The site on this bacterial RapZ C-terminal domain-containing protein posed a mixed chemical problem: a strand offering backbone hydrogen bonds, nonpolar patches on either side of it, and charged residues around the rim. All structures and outcomes described here were computed, and no binding was measured.

Target sequence: MTELVIDLFSFGYQKSGIPEDETDNNGGFVFDCRFLPNPGREPEYADLTGKDAEVISYLEKYSQVKEFLEAAKKIVDLAIENYLERGFAHLMISFGCTGGQHRSVYCAEHMRRYLAEKPITVKLHHTELERGQP

Starting minibinder, 79 residues: GSIADVLVDLLEELALEEGLTVEIEELKVGKNTLLVISIKFGNNLFVIVIGPDDEEDDLTEEDVKQYYEYAKKAVKKLR

Predicted starting complex, target first:
């Protein structure tokens, strides 16, 4: 039984920046989500996040969002397979967008759901959403 | 060249100084081409996937600094 833990982040390039990897097993992915359609330009989404149904529906209308996530899953799957075979304990995955509120949050939530089916532990961190909480 | 070329050059210099391998690949996502930069050292792998360089979400000099510092910290942990 393998004990691979994935720390999965969303962040804002203009906010917290790329999260630091605080583990002994340095390895990770940084996915730049800024090329994806940006709901943050629309007033009706300004106070919502990538966890809200309205933002999810907005992003899922675009085939390039689905295609990006399919590509990201393939890349991540190869790393997980390698890490499990070698007995590595930790992998860091980060999704970034400008503000860390919509696109990166959506992508990280999607990846978390995908990874939930695997024999691994996923710890999800929405960096910019969590900065506003004590 | 482009800002992405600057980032690649910096990461290649870092890797050369440390005896590491950098691989640069393109990844097509629909009509977009993403840049995949992989740095391998020991048992560790860092992968940076950068979106296409366009006017609204162009890679900036601040982003290059963030990626470079991220890579440099990771390399230091090997020591």
């Amino acid at each position: 039984m393998t004990e691979l833990v994935i720390d999965l982040f969303s962040f804002g390039y203009q906010k917290s920046g790329i999260p630091e990897d605080e583990t002994d097993n340095n390895g990770g992915f940084v996915f730049d989500c800024r090329f994806l359609p940006n709901p943050g330009r629309e007033p009706e989404y300004a106070d919502l996040t990538g966890k809200d149904a309205e933002v999810i529906s907005y992003l899922e209308k675009y085939s390039q969002v689905k295609e990006f996530l399919e590509a990201a899953k393939k890349i991540v799957d190869l790393a997980i397979e390698n890490y499990l075979e070698r007995g590595f304990a930790h992998l860091m995955i980060s999704f970034g967008c400008t503000g860390g509120q919509h696109r990166s949050v959506y992508c990280a939530e999607h990846m978390r759901r995908y990874l939930a089916e695997k024999p691994i532990t996923v710890k999800l961190h929405h960096t910019e959403l969590e900065r506003g909480q004590p | 060249g482009s800002i992405a070329d600057v980032l690649v050059d910096l990461l290649e210099e870092l890797a050369l100084e440390e005896g590491l391998t950098v691989e640069i690949e393109e990844l097509k996502v629909g009509k977009n081409t993403l840049l995949v930069i992989s740095i391998k050292f020991g048992n560790n792998l860092f992968v940076i996937v950068i979106g296409p360089d366009d006017e609204e979400d162009d890679l900036t000099e601040e982003d290059v600094k963030q990626y470079y510092e991220y890579a440099k910290k990771a390399v230091k942990k090997l020591r």

Below, target residues are marked as such, and all others belong to the binder. At the start, V47 and V49 in the third strand paired with the backbone of target G28, V30 and D32. On one side, L27, V29, N32 and L34 in the first two strands covered target F35, E67, F68 and A71. On the other, the second helix laid Y67 and Y70 against target I18 and V30, with salt bridges from D63 to target R34 and from K73 to target E20.

With the starting design as the baseline, V to I at position 29 and A to M at position 74 kept predicted affinity about level. I29 met target E67 and F68, as valine had. M74 newly reached from the second helix to target D21 and G27, while K77 left target N26. Neither change was kept.

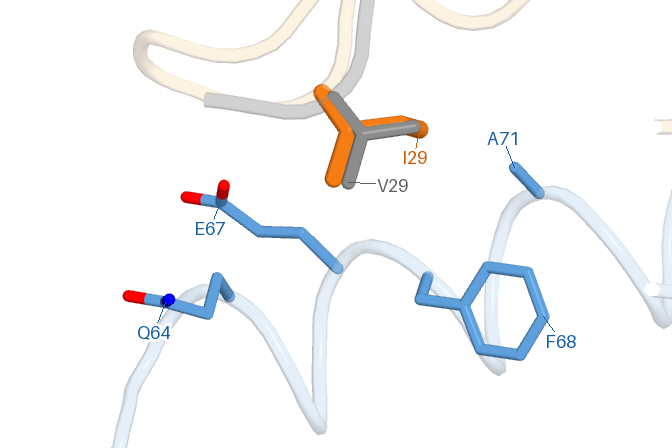
V to I at position 29 beside target Q64, E67, F68 and A71, with the old side chain gray, the new one orange and target residues blue. Each close-up shows one of several predicted models, with close polar atoms joined by dashes; the discussion ignores those that don't recur across predictions.

With Y to R at position 67 and Y to V at position 70, the binder was predicted to bind far less tightly. The variant could not be placed reliably, probably because neither replacement offered the broad aromatic surface that had covered target I18 and V30.

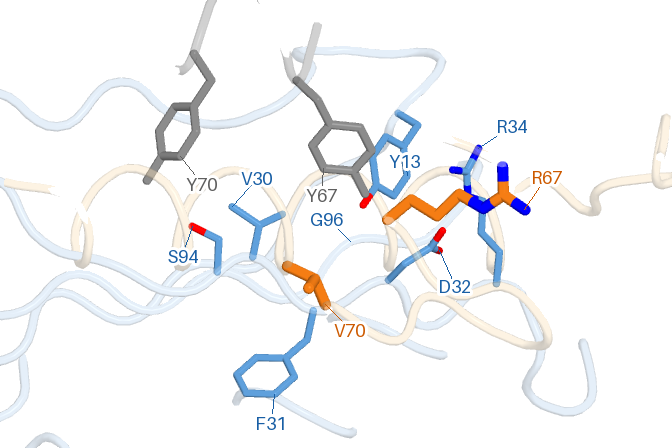
Y to R at position 67 and Y to V at position 70, laid onto the earlier pose near target Y13, V30 and D32.

For the variant with V to I at both positions 6 and 29, predicted affinity rose, making it the best design so far. Position 6, in the first helix, had no lasting target contact before or after. I29 now reached target F35 and Q64 as well as E67 and F68. Its extra carbon may have filled that patch better, but the same change had brought no gain alongside M74, so the credit remained uncertain.

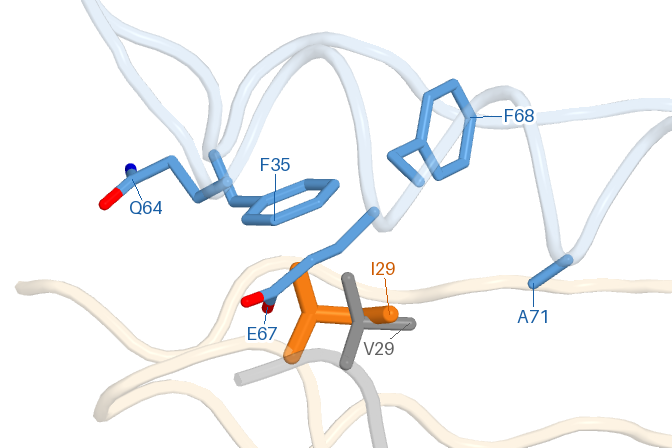
V to I at position 29 among target F35, Q64, E67 and F68.

Predicted affinity after I to H at position 29 and G to H at position 30 was reduced. The more polar H29 left target F35, Q64 and F68 and lay against target E67, E70 and A71. H30 touched target E67 but lacked the loop glycine's backbone hydrogen bond to it. Either loss could have mattered.

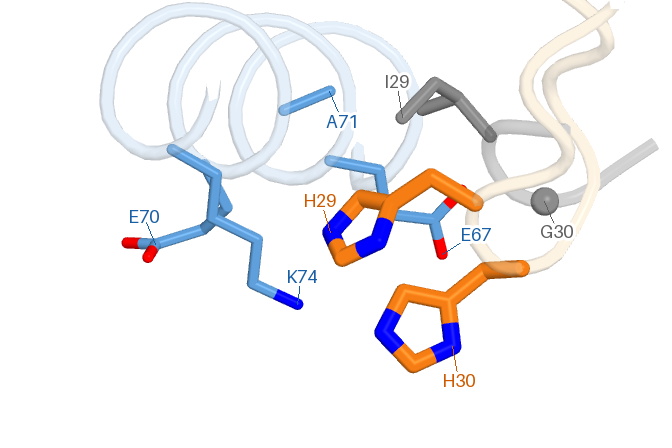
I to H at position 29 and G to H at position 30 near target E67, E70 and A71, with the old binder laid onto the new pose.

When it came to D to P at position 63 and Y to T at position 67, modelled binding got far worse. P63 rested on target Y13 and R34 without the salt bridge. T67 only grazed target I18, giving up the tyrosine's packing and its hydrogen bond to target Y13. Proline may also have strained the helix.

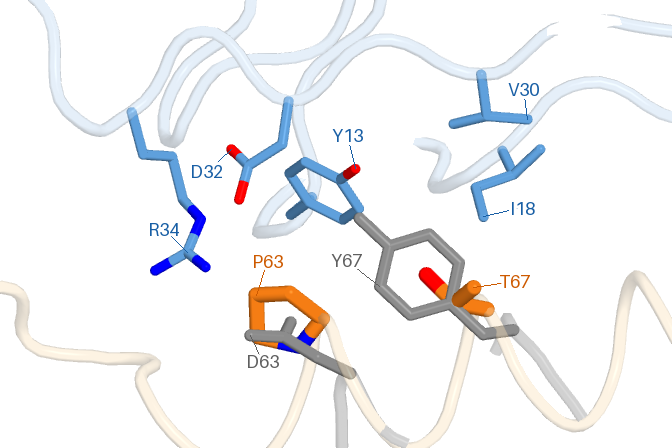
D to P at position 63 and Y to T at position 67 near target Y13, I18 and R34.

Against the best design so far, I to R at position 29 and N to R at position 32 sharply lowered predicted affinity. No dependable bound arrangement emerged. Both original residues had touched target F35, and long, charged side chains presumably suited that aromatic patch poorly.

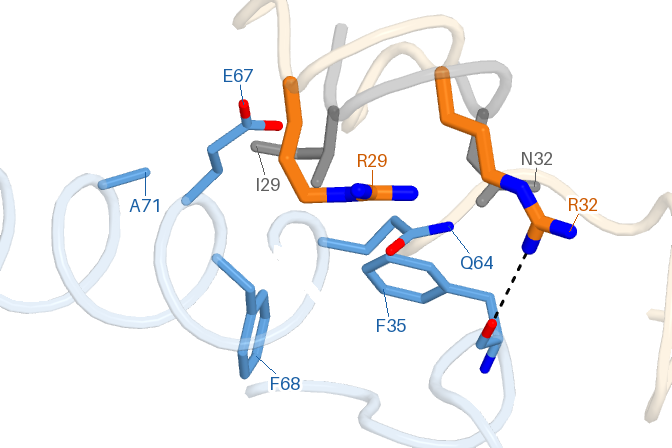
I to R at position 29 and N to R at position 32 near target F35, E67 and F68.

With Q to F at position 66 and K to Q at position 77, the binder was expected to bind much less tightly. Its placement was uncertain. From the second helix, Q66 had hydrogen-bonded to the backbone of target Y13 and I18, and K77 to that of target D21 and T23. A phenyl ring cannot make such bonds, and glutamine may have lacked lysine's reach.

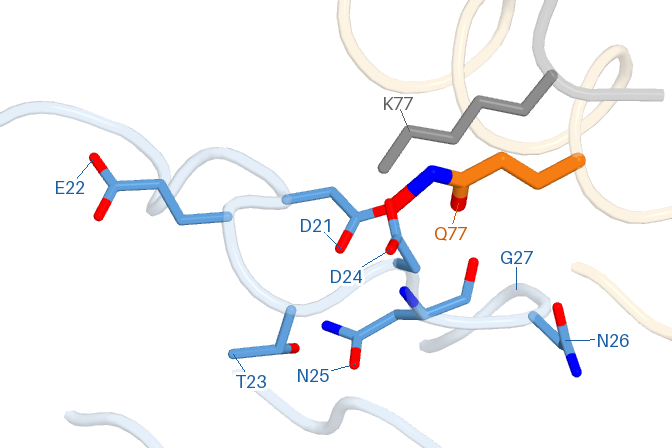
K to Q at position 77 beside target D21, T23 and N26.

For the variant with I to R at position 50 and Y to V at position 67, computed affinity fell steeply. I50, in the third strand, had only brushed target D32, and the new contacts could not be established. Every variant lacking Y67 had fared badly, suggesting that its ring and hydroxyl mattered, although it was never changed alone.

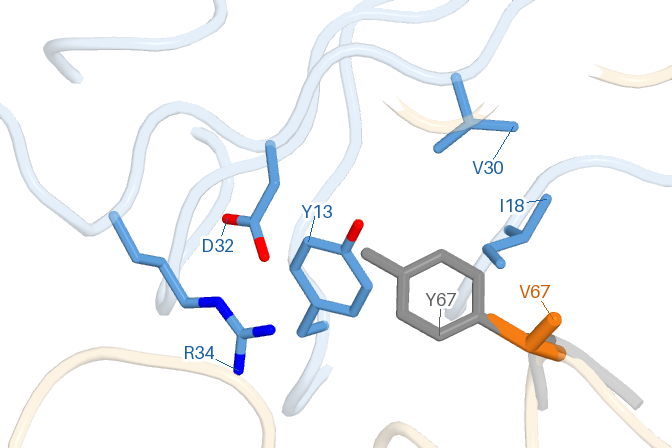
Y to V at position 67 near target Y13, I18 and V30.

Modelled affinity after D to E at position 57 and D to F at position 63 was reduced. Loop residue D57 had leaned on target R34, whereas E57 formed hydrogen bonds with target N38 and T98 and salt bridges with target R41 and R103. F63 lay against target Y13 and R34 but lost the salt bridge, a cost that may have outweighed those gains and new backbone hydrogen bonds from L45 and G51.

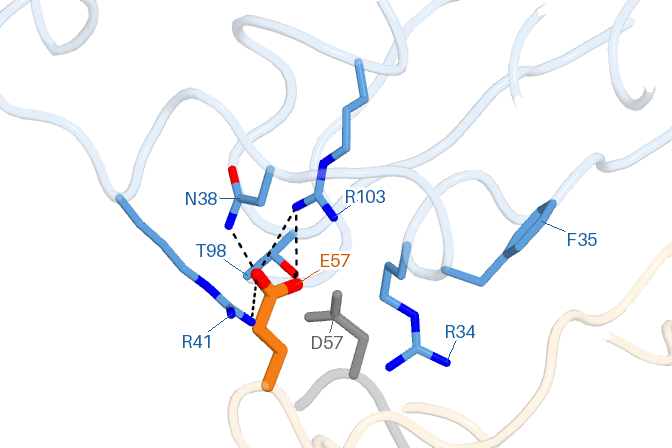
D to E at position 57 among target N38, R41, T98 and R103.

As for F to N at position 46 and D to Y at position 54, predicted binding stayed about where it was. Either residue at 46 merely skimmed the target around G28. Y54 gave its loop a new contact with target F35, but I29 lost its own, perhaps an even trade.

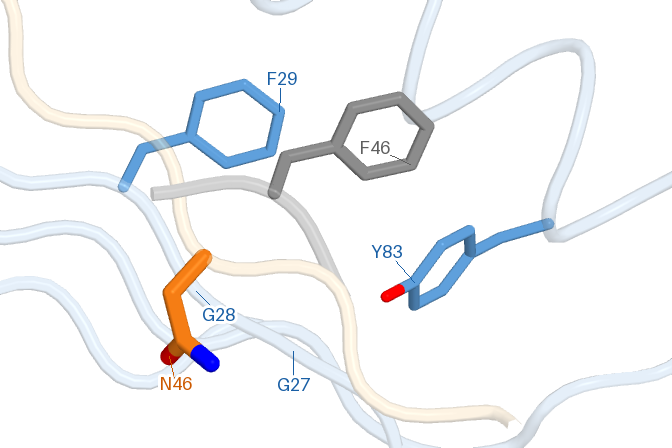
F to N at position 46 beside target G27, G28 and F29.

Relative to the best design so far, D to K at position 53 and K to E at position 73 left computed affinity near baseline. Loop position 53 stayed clear of the target. E73 gave up the salt bridge to target E20, which therefore seemed dispensable.

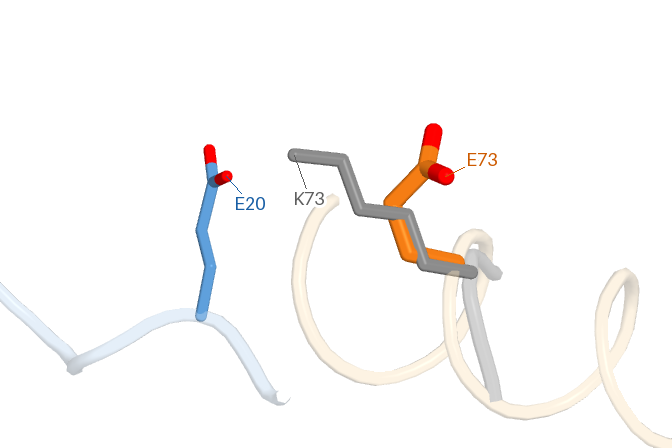
K to E at position 73 near target E20.

With I to L at position 29 and D to M at position 53, the binder was predicted to bind far less tightly. L29 touched target E67 and A71 but lost target F35, Q64 and F68, and the G30 hydrogen bond disappeared. Position 53 still made no lasting contact, so leucine's different branching was the likelier cause.

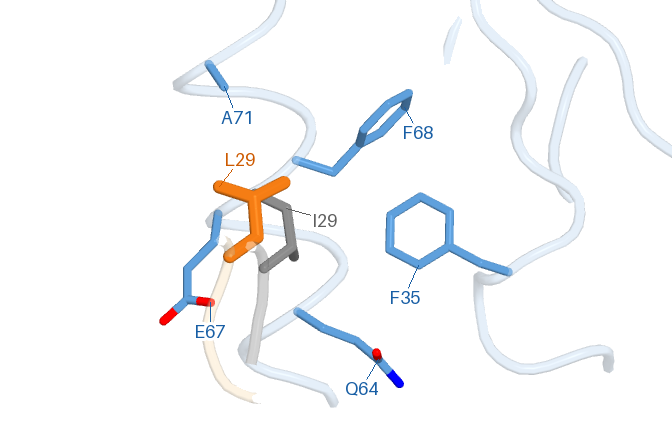
I to L at position 29 among target F35, E67, F68 and A71.

For the variant with N to K at position 44 and I to V at position 48, both in the third strand, expected affinity stayed roughly level. K44 kept the asparagine's contact with target F88 and added target Y83, while either residue at 48 only grazed target V30.

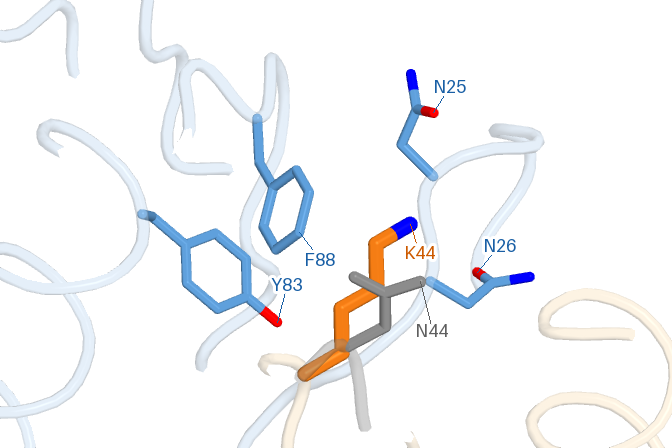
N to K at position 44 near target Y83 and F88.

Predicted affinity after D to T at position 57 and K to R at position 73 was essentially unchanged. T57 still leaned on target R34 and added target F35, and R73 preserved the positive charge paired with target E20.

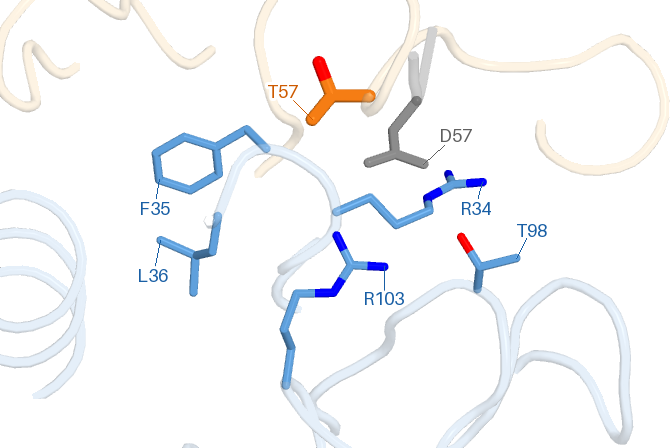
D to T at position 57 near target R34 and F35.

When it came to I to V at position 48 and D to W at position 63, modelled binding got worse. V48 again brushed target V30, while W63 lay against target R34 with no charge to pair with it. Since V48 had been tolerated earlier, the lost salt bridge was the more plausible cause.

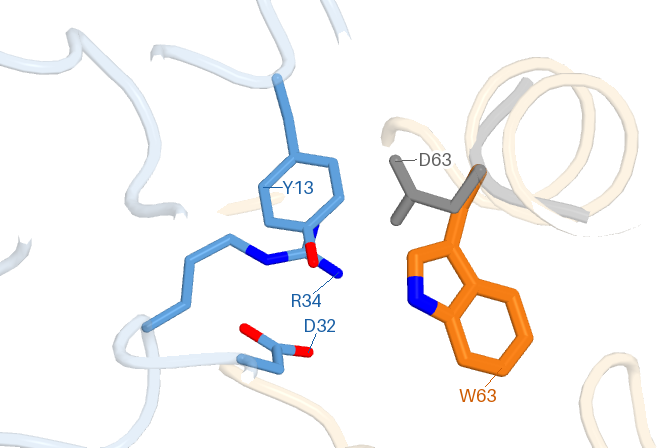
D to W at position 63 near target Y13, D32 and R34.

Compared with the best design so far, L to F at position 27 and D to N at position 53 greatly lowered predicted affinity. F27 met target A71 as leucine had, and N53 came into faint contact with target R34 and F35. I29 shifted from target F35 and Q64 toward target A71, possibly displaced by the bulkier ring.

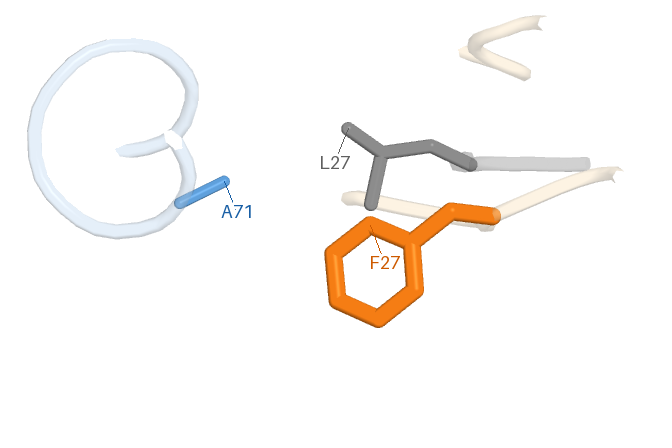
L to F at position 27 beside target A71.

With L to Q at position 45 and G to N at position 51, the binder was predicted to bind more tightly, and both changes were carried forward. The old residues had hardly touched the target. Q45 extended the strand pairing to target G28, and N51 reached from the following loop to target F35. That backbone bond had also appeared in unimproved variants retaining L45, so it was unlikely to explain the gain alone.

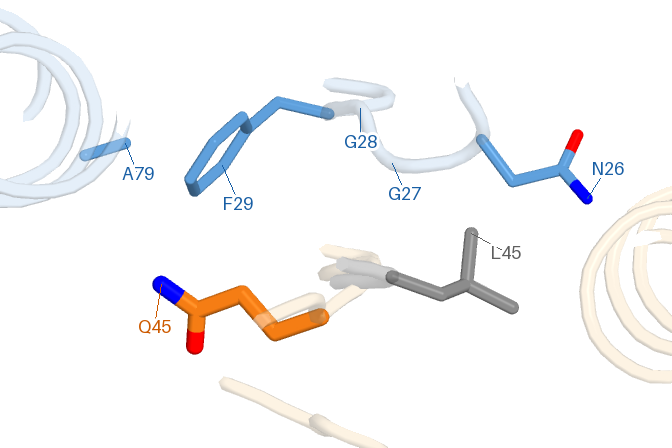
L to Q at position 45 near target G27, G28 and F29.

For the variant with N to Y at position 32 and D to E at position 57, computed affinity rose over the best design so far, and both changes were kept. Y32 stayed on target F35 but lost the asparagine's hydrogen bond to target Q64. D57 by then already formed salt bridges with target R41 and R103. The longer E57 retained them and added hydrogen bonds to target N38 and T98, plus a backbone hydrogen bond with target R34. Unlike the earlier E57 variant, this one retained D63, which may have let the benefit show, though Y32 could also have contributed.

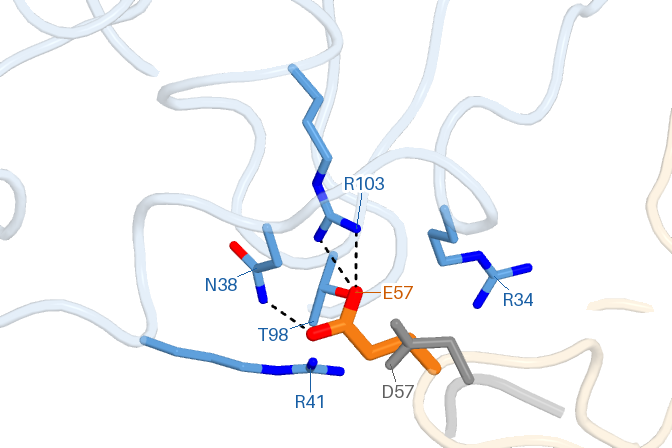
D to E at position 57 among target R34, N38, R41, T98 and R103.

That variant was the best overall, with predicted binding far better than at the start. It carried I6, I29, Y32, Q45, N51 and E57.

Final sequence: GSIADILVDLLEELALEEGLTVEIEELKIGKYTLLVISIKFGNNQFVIVINPDDEEEDLTEEDVKQYYEYAKKAVKKLR

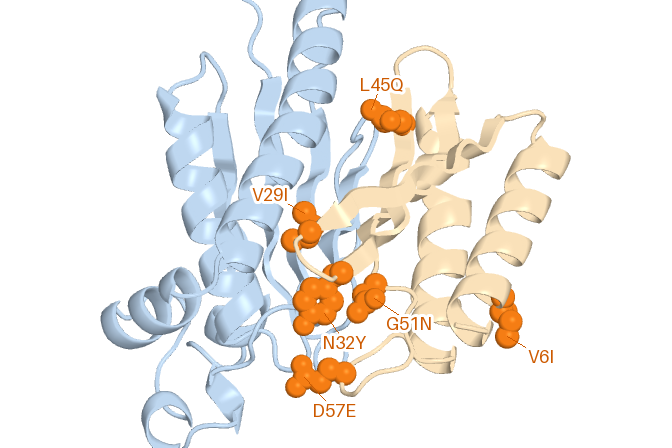
The final complex, with the target pale blue, the binder pale orange and side chains that differ from the start as orange spheres.

The predictions favored a binder whose backbone at positions 45, 47 and 49 paired with the target strand, supported on both sides. At the patch around target F35 and F68, they favored isoleucine at 29, accompanied by L27, G30, L34, Y32 and N51. On the second helix, they favored tyrosines at 67 and 70 over target I18 and V30, with hydrogen-bond donors Q66 and K77 facing the target backbone. The target's arginines were best met by acids, aspartate at 63 and glutamate at 57, while positions 44, 46, 48 and 73 tolerated the replacements tried.

Because changes came in pairs, these preferences remained inferences. The predictions argued against removing Y67, replacing D63 with a nonpolar residue, enlarging L27, or putting histidine, arginine or even leucine at position 29.